Refining a helical minibinder against a Natrinema cupin

A loop tyrosine, offering both an aromatic ring and polar backbone, marked the binding site on the target, a cupin from Natrinema. Around it lay small hydrophobic residues, histidines, arginines and an acidic tail. The binder was a three-helix protein of 63 residues. Every structure and binding outcome described here was computed, and none was measured.

Target sequence: MRYSVVDPGDLERVDERPCDLRRLSDAAGMENVAINRFDAEPGEQLPLAYHSHETQEEVFVVLSGTLHVETPDEEFTVPQGSLFAVEPGAPQRAYNPDDADDSVSVIAVGAPAVDGDAVPYEPEE

Starting binder: MSLKERFLEKARDLFLKAGLKGEKAVRAALKEIRRMAERIKDPKEREEFKRELKEFMGKQIEQ

Computed backbone of the complex, before any changes:
Amino acid sequence: MRYSVVDPGDLERVDERPCDLRRLSDAAGMENVAINRFDAEPGEQLPLAYHSHETQEEVFVVLSGTLHVETPDEEFTVPQGSLFAVEPGAPQRAYNPDDADDSVSVIAVGAPAVDGDAVPYEPEE
Amino acid sequence: MSLKERFLEKARDLFLKAGLKGEKAVRAALKEIRRMAERIKDPKEREEFKRELKEFMGKQIEQ
Repeated sequence: MRYSVVDPGDLERVDERPCDLRRLSDAAGMENVAINRFDAEPGEQLPLAYHSHETQEEVFVVLSGTLHVETPDEEFTVPQGSLFAVEPGAPQRAYNPDDADDSVSVIAVGAPAVDGDAVPYEPEE
Repeated sequence: MSLKERFLEKARDLFLKAGLKGEKAVRAALKEIRRMAERIKDPKEREEFKRELKEFMGKQIEQ
């Protein structure tokens, strides 16, 4: 049995991503959940692409700022302190719009932790 | 190198570069990738291209 504290500030930013991504659960050695810290400036999106997960449930907990989420059905705005939940198979793109006044900080949790579970989504029109 | 293998290398590069530019670029890259798949006439190679690229993209998006 082992315990750990992971401070995102002690981790290196992941290279080649559209916003600041730090992999918290990996640093903690966790195997069953994926927990990541995202910090997106105005105009940045969290994922590399608009997508759905085939098996993973995903939630976004907004630590500061306002998270915008594009889905096929509607746009959601998620304020600081709120949680946005995504069922497997539901396409979404979490982002900070170009005209935002502030960055957005988010903890994303995915379960189960699976490799290669995401599928790009092409919206109509 | 087979047509499938050449297309796979190009498709991977297109996707990664587009992801850094934004969703509009990603949508354009995915359309080009679909056209590439259509040019692979052998059904087995075409399905392998789609499968391998899907695996690649899925891993890249989750980060």

In the starting design, the first lead, binder F15 in helix 1 rested on target L48 and A49. In helix 2, binder E23 hydrogen-bonded to the backbone of that tyrosine, Y50. In helix 3, binder I61 lay against target A49, H51, A118 and P120.

The first step, R34->I in helix 2, decreased predicted affinity. The arginine had formed a salt bridge with target E122, which the short, uncharged isoleucine only grazed. Losing the charge pair probably explained the decline.

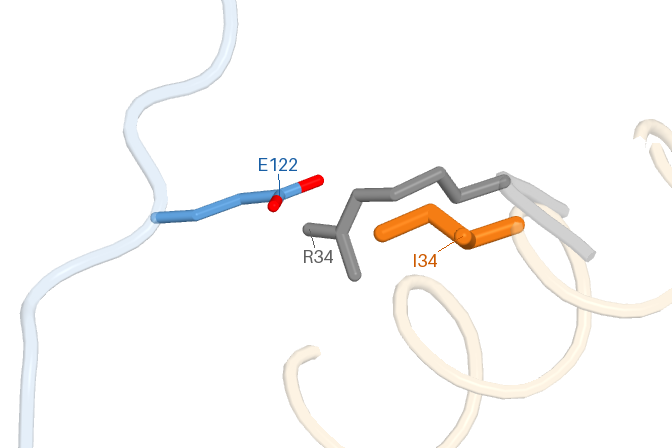
R34->I beside target E122, with the old side chain gray, the new one orange and target residues blue. The close-ups each come from a single predicted structure, whose polar contacts are dashed; the text counts only contacts that most of the models share.

Combining E23->M, K54->N, Q60->P and Q63->M gave a far poorer predicted binder, with no reliable bound arrangement. Binder E23 had hydrogen-bonded to target Q45 and Y50, and binder K54 had paired with target E54, whereas both glutamines had been peripheral. Lost polar contacts or a proline disrupting helix 3 could have been responsible.

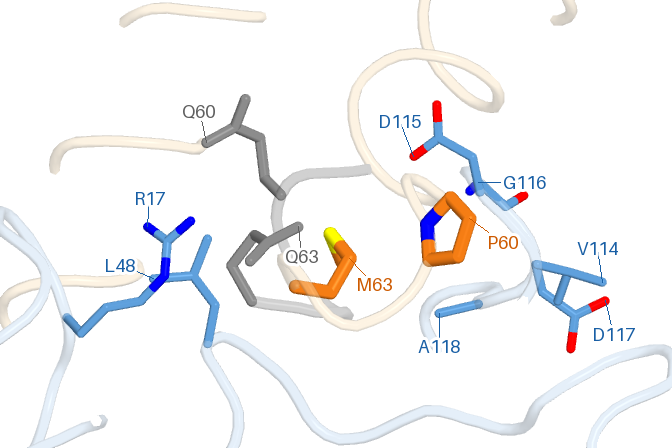
Q63->M and Q60->P, overlaid on the earlier pose, near target R17, L48 and V114 to A118.

With E62->S, in the loop after helix 3, predicted affinity increased. The glutamate had leaned on target H53 but also sat near the like charge of target D115. Serine only brushed H53 and the D115 to A118 stretch, so relief of repulsion was the likely benefit. This variant became the current lead.

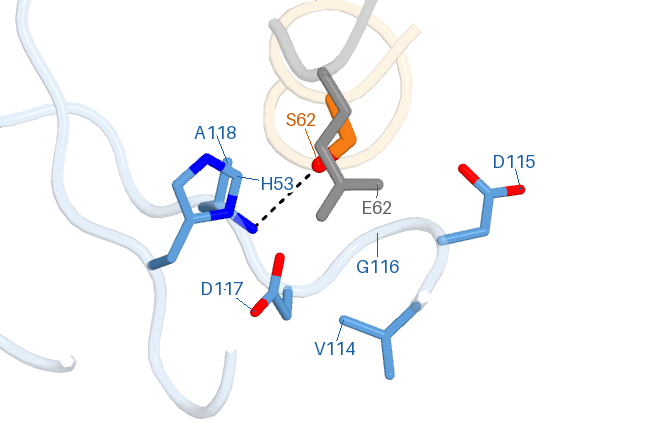
E62->S near target H53 and V114 to A118.

G19->A in helix 1 made a poorer predicted binder. Glycine had made glancing contact with target P18 and L48. Alanine packed against L48, but binder E23 lost its hydrogen bond to target Q45, suggesting that even a methyl group shifted the neighbouring contacts.

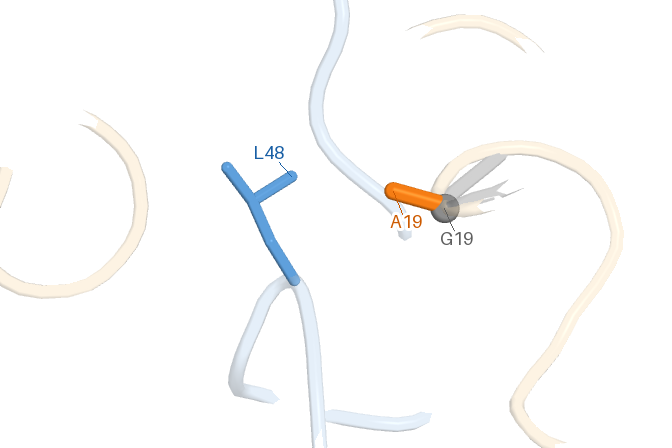
G19->A beside target L48.

Predicted affinity fell sharply with L20->K, R27->Y, M57->A and Q60->N, and the complex could not be modelled with confidence. In the current lead, L20 had covered target E16 and R17, R27 had paired with target E70, M57 had rested on target P120, and Q60 had made a backbone hydrogen bond to target R17. With all three helices altered, no single replacement could be blamed.

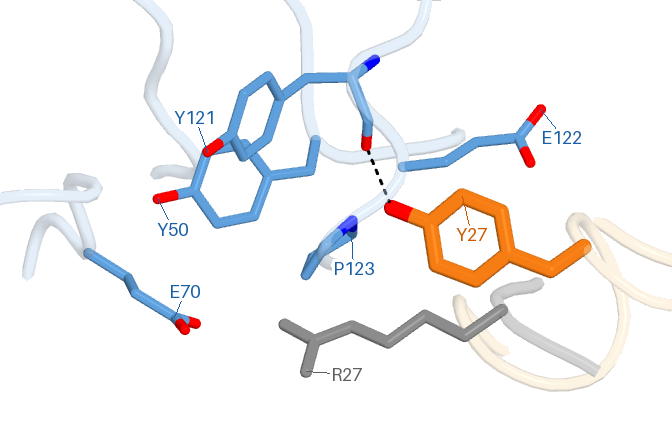
R27->Y near target Y50, E70 and Y121 to P123.

The next step, E23->K, R34->H, K54->E and K59->E, produced a much poorer predicted binder. K23 gave up the glutamate's hydrogen bonds and paired with target E70, close to the positive target R93. Binder R27 lost its own bridge to E70 and its packing on target P123, as though displaced. Binder H34 and E54 found no stable partners, and binder E59 only skimmed target G116, so the damage may have had several sources.

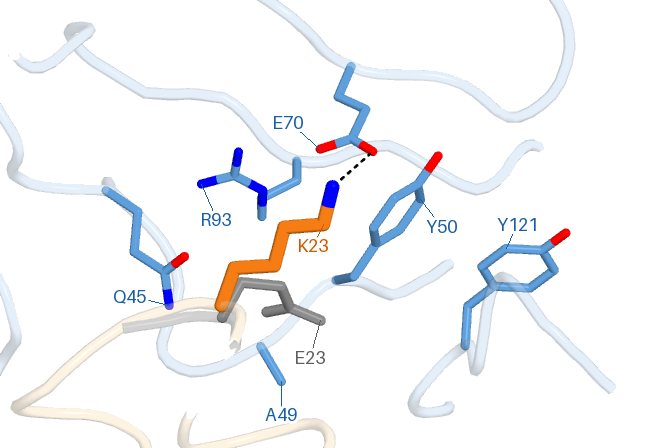
E23->K among target Q45, Y50, E70 and R93.

F15->L alone greatly decreased predicted affinity. Phenylalanine had lain across target L48 and A49, and with leucine no dependable placement of the binder emerged. Hydrophobic character by itself seemed insufficient.

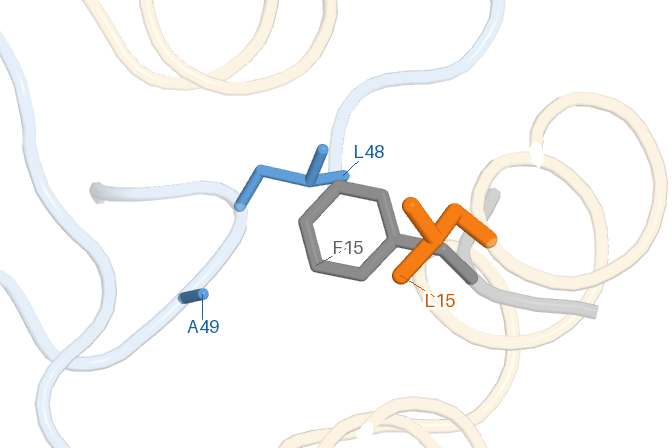
F15->L beside target L48 and A49.

F15->M gave a far poorer predicted binder, again without a trustworthy pose. Methionine is longer and more flexible than leucine, but neither has a flat face. The two results suggested that the ring was needed to cover target L48 and A49, or to brace the binder's own helices.

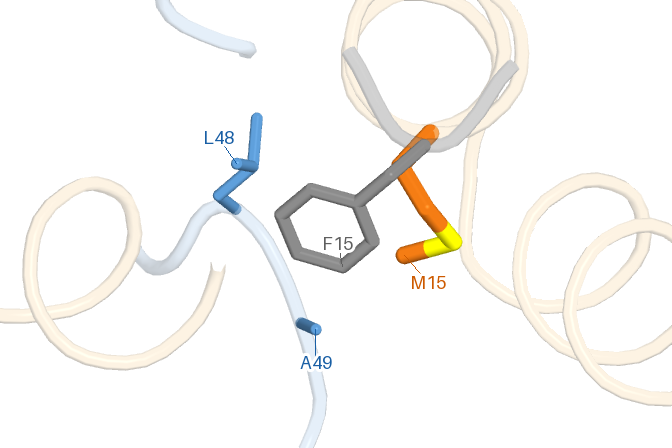
F15->M beside target L48 and A49.

After L30->I in helix 2, predicted affinity decreased. Both isomers packed on target E122, so the contacts offered no explanation. Isoleucine branches close to the backbone and may have suited this helical position less well.

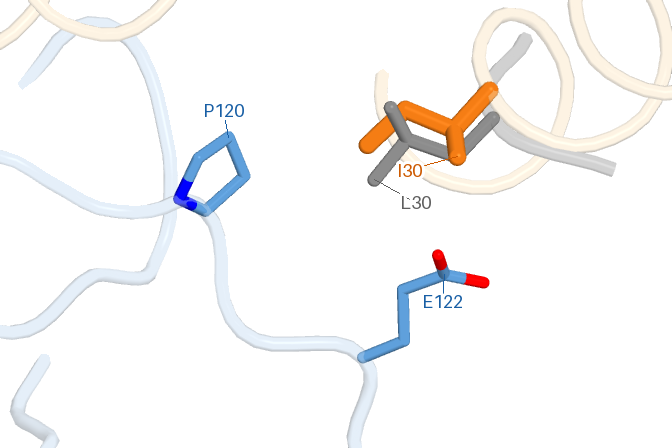
L30->I near target P120 and E122.

E23->Y yielded a much poorer predicted binder. Tyrosine kept the packing on target Y50 and R93 but lost the hydrogen bonds to Q45 and the Y50 backbone, while binder R27 came away from target E70 and P123. The site appeared to need a carboxylate, which can accept hydrogen bonds and offset nearby arginines.

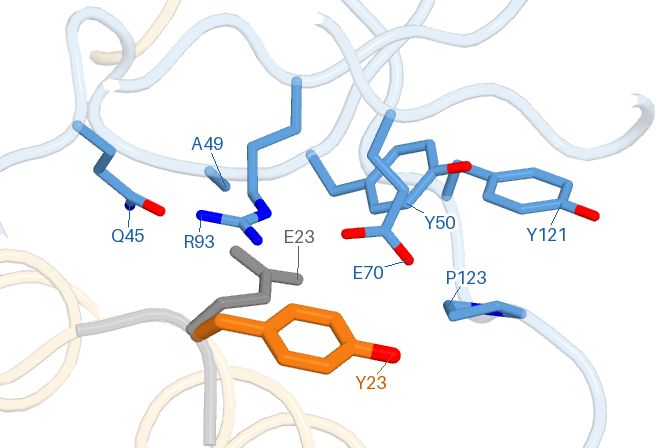
E23->Y among target Q45, Y50, E70, R93 and P123.

I61->M in helix 3 caused a large decrease in predicted affinity. Methionine still touched target H51, A118 and P120 but exchanged A49 for V119. Even a new hydrogen bond from binder S62 to the target G116 backbone did not compensate. Compact isoleucine probably fitted this hollow better than a flexible chain.

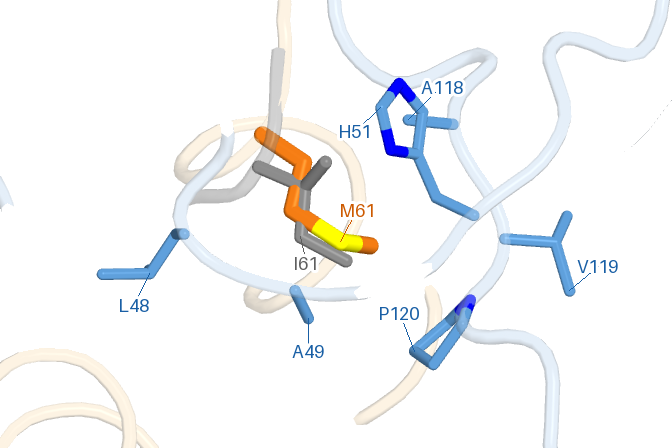
I61->M among target A49, H51 and A118 to P120.

Together, E23->S, R34->S, I61->M and Q63->E made a far poorer predicted binder whose position on the target was uncertain. The set removed the carboxylate facing target Y50 and the arginine paired with target E122, repeated the unfavourable methionine, and added charge at the lightly engaged terminus. Their separate effects could not be resolved.

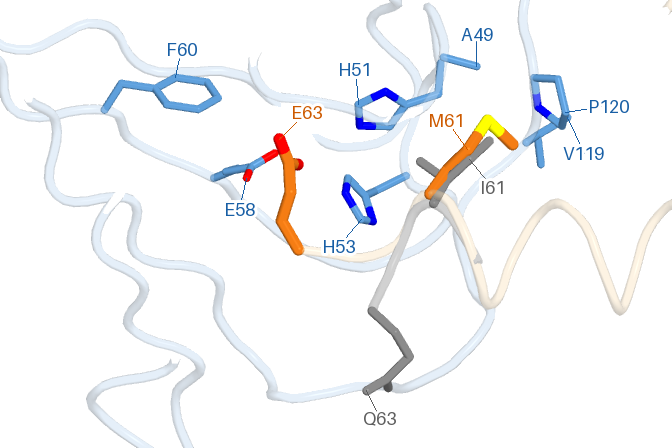
Q63->E and I61->M, overlaid on the earlier pose, near target A49, H51, H53 and P120.

L30->Y increased predicted affinity. Like leucine and isoleucine, tyrosine packed on target E122, but now binder K54 also settled against target P120. The broad ring may have filled the space beside the target's tail more fully. The current lead thereafter carried both S62 and Y30.

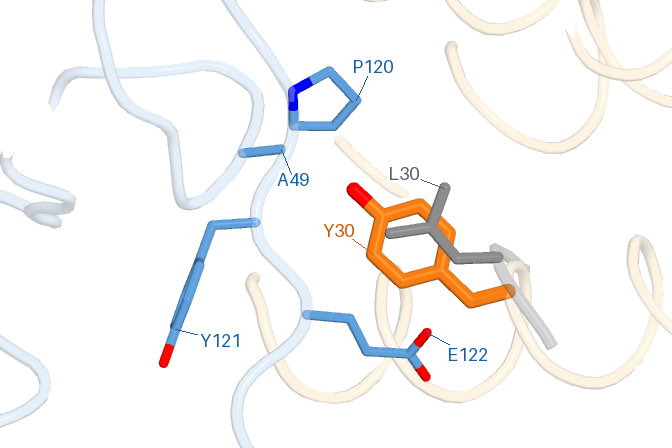
L30->Y near target A49 and P120 to E122.

A step joining G19->I, Y30->V, G58->F and I61->T gave a much poorer predicted binder and no credible complex. Bulky residues replaced glycines that had skirted target L48 and the G116 to P120 segment, while smaller ones replaced the side chains resting on target E122 and A49. Crowding and lost packing were both plausible causes.

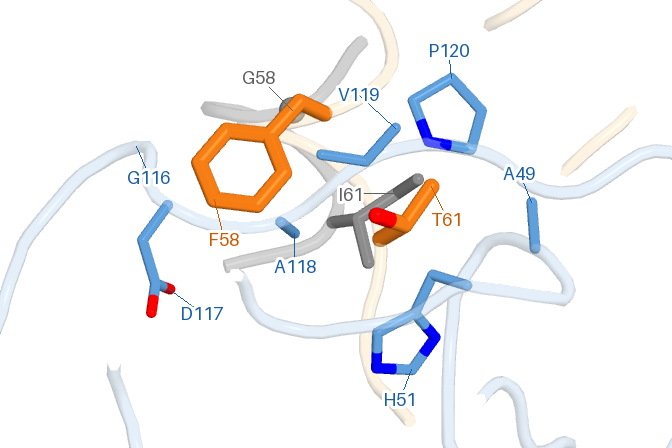
I61->T and G58->F, overlaid on the earlier pose, near target A49, H51 and G116 to P120.

Predicted affinity dropped steeply with F15->L, L20->D, E23->Y and I61->F, which left the binding mode undefined. L15 and Y23 had each been damaging alone. The effects of an aspartate where leucine had covered target E16, and of a ring where isoleucine had met target H51, therefore remained unknown.

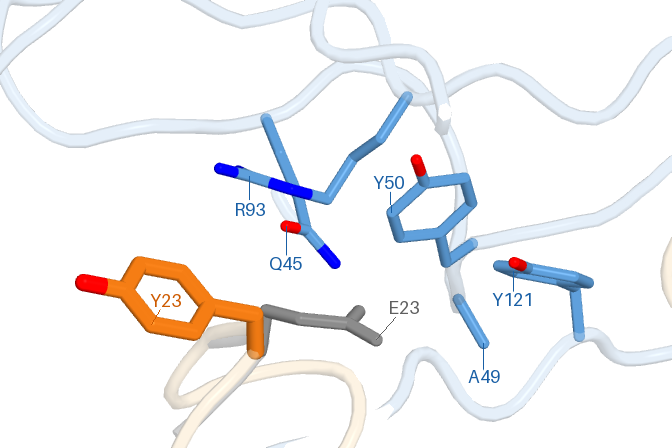
E23->Y, overlaid on the earlier pose, near target Q45, Y50 and R93.

L16->I, K54->L, G58->S and K59->M together produced a better predicted binder, which became the current lead. Binder L16 had just reached target L48, whereas I16 packed on target E16. L54 kept the contact with target P120, a natural partner for a nonpolar side chain. Where binder G58 and K59 had made only light contact, S58 packed on target G116 and hydrogen-bonded to the A118 backbone, and M59 lay on target D115 and G116. Elsewhere, binder R27 gained a salt bridge to target E125 and no longer crowded target R93, and the link from binder E23 to target Q45 became a backbone hydrogen bond. Closer contact along the target's tail probably helped, although no replacement was tested alone.

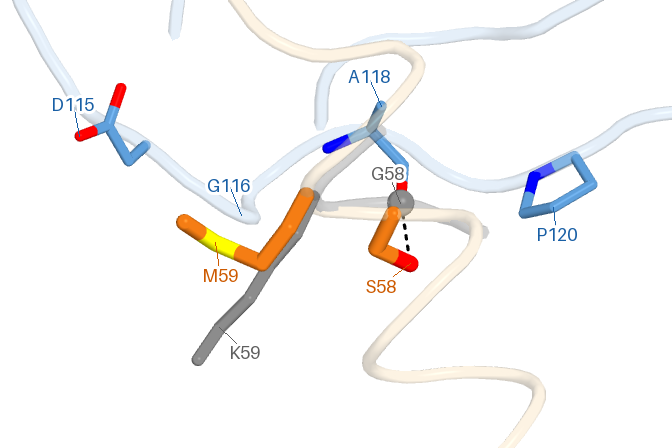
G58->S and K59->M beside target D115, G116, A118 and P120.

This design was the best overall, a far better predicted binder than the start, with a confidently modelled interface. It carried L16->I, L30->Y, K54->L, G58->S, K59->M and E62->S, and its S62 now hydrogen-bonded to the backbone of target G116, D117 and A118.

Final binder: MSLKERFLEKARDLFIKAGLKGEKAVRAAYKEIRRMAERIKDPKEREEFKRELLEFMSMQISQ

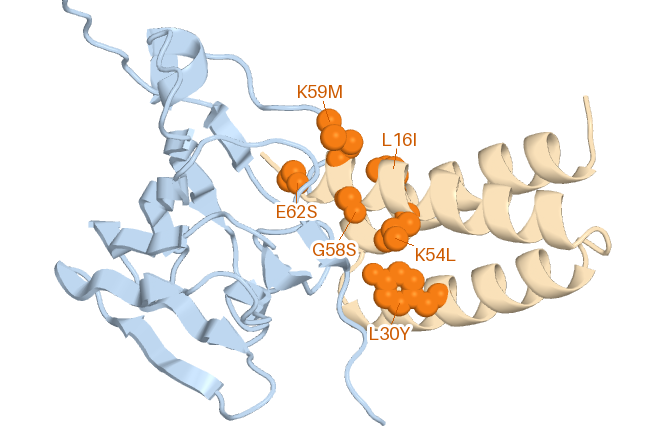
The final complex, with the target pale blue, the binder pale orange and side chains differing from the start as orange spheres.

For this target, the predictions favored a binder built around phenylalanine at 15 over target L48 and A49, glutamate at 23 against target Y50 and R93, and isoleucine at 61 among target A49, H51, A118 and P120. They favored arginine at 34 and tyrosine at 30 beside target E122, and the best design kept arginine at 27 for target E70 and E125. Along target D115 to P120, they favored serine at 62 and, as a group that included I16, nonpolar residues at 54 and 59 with serine at 58. They disfavored a negative charge beside target D115, added bulk at binder position 19, isoleucine at 30, and even conservative hydrophobic replacements at 15 and 61.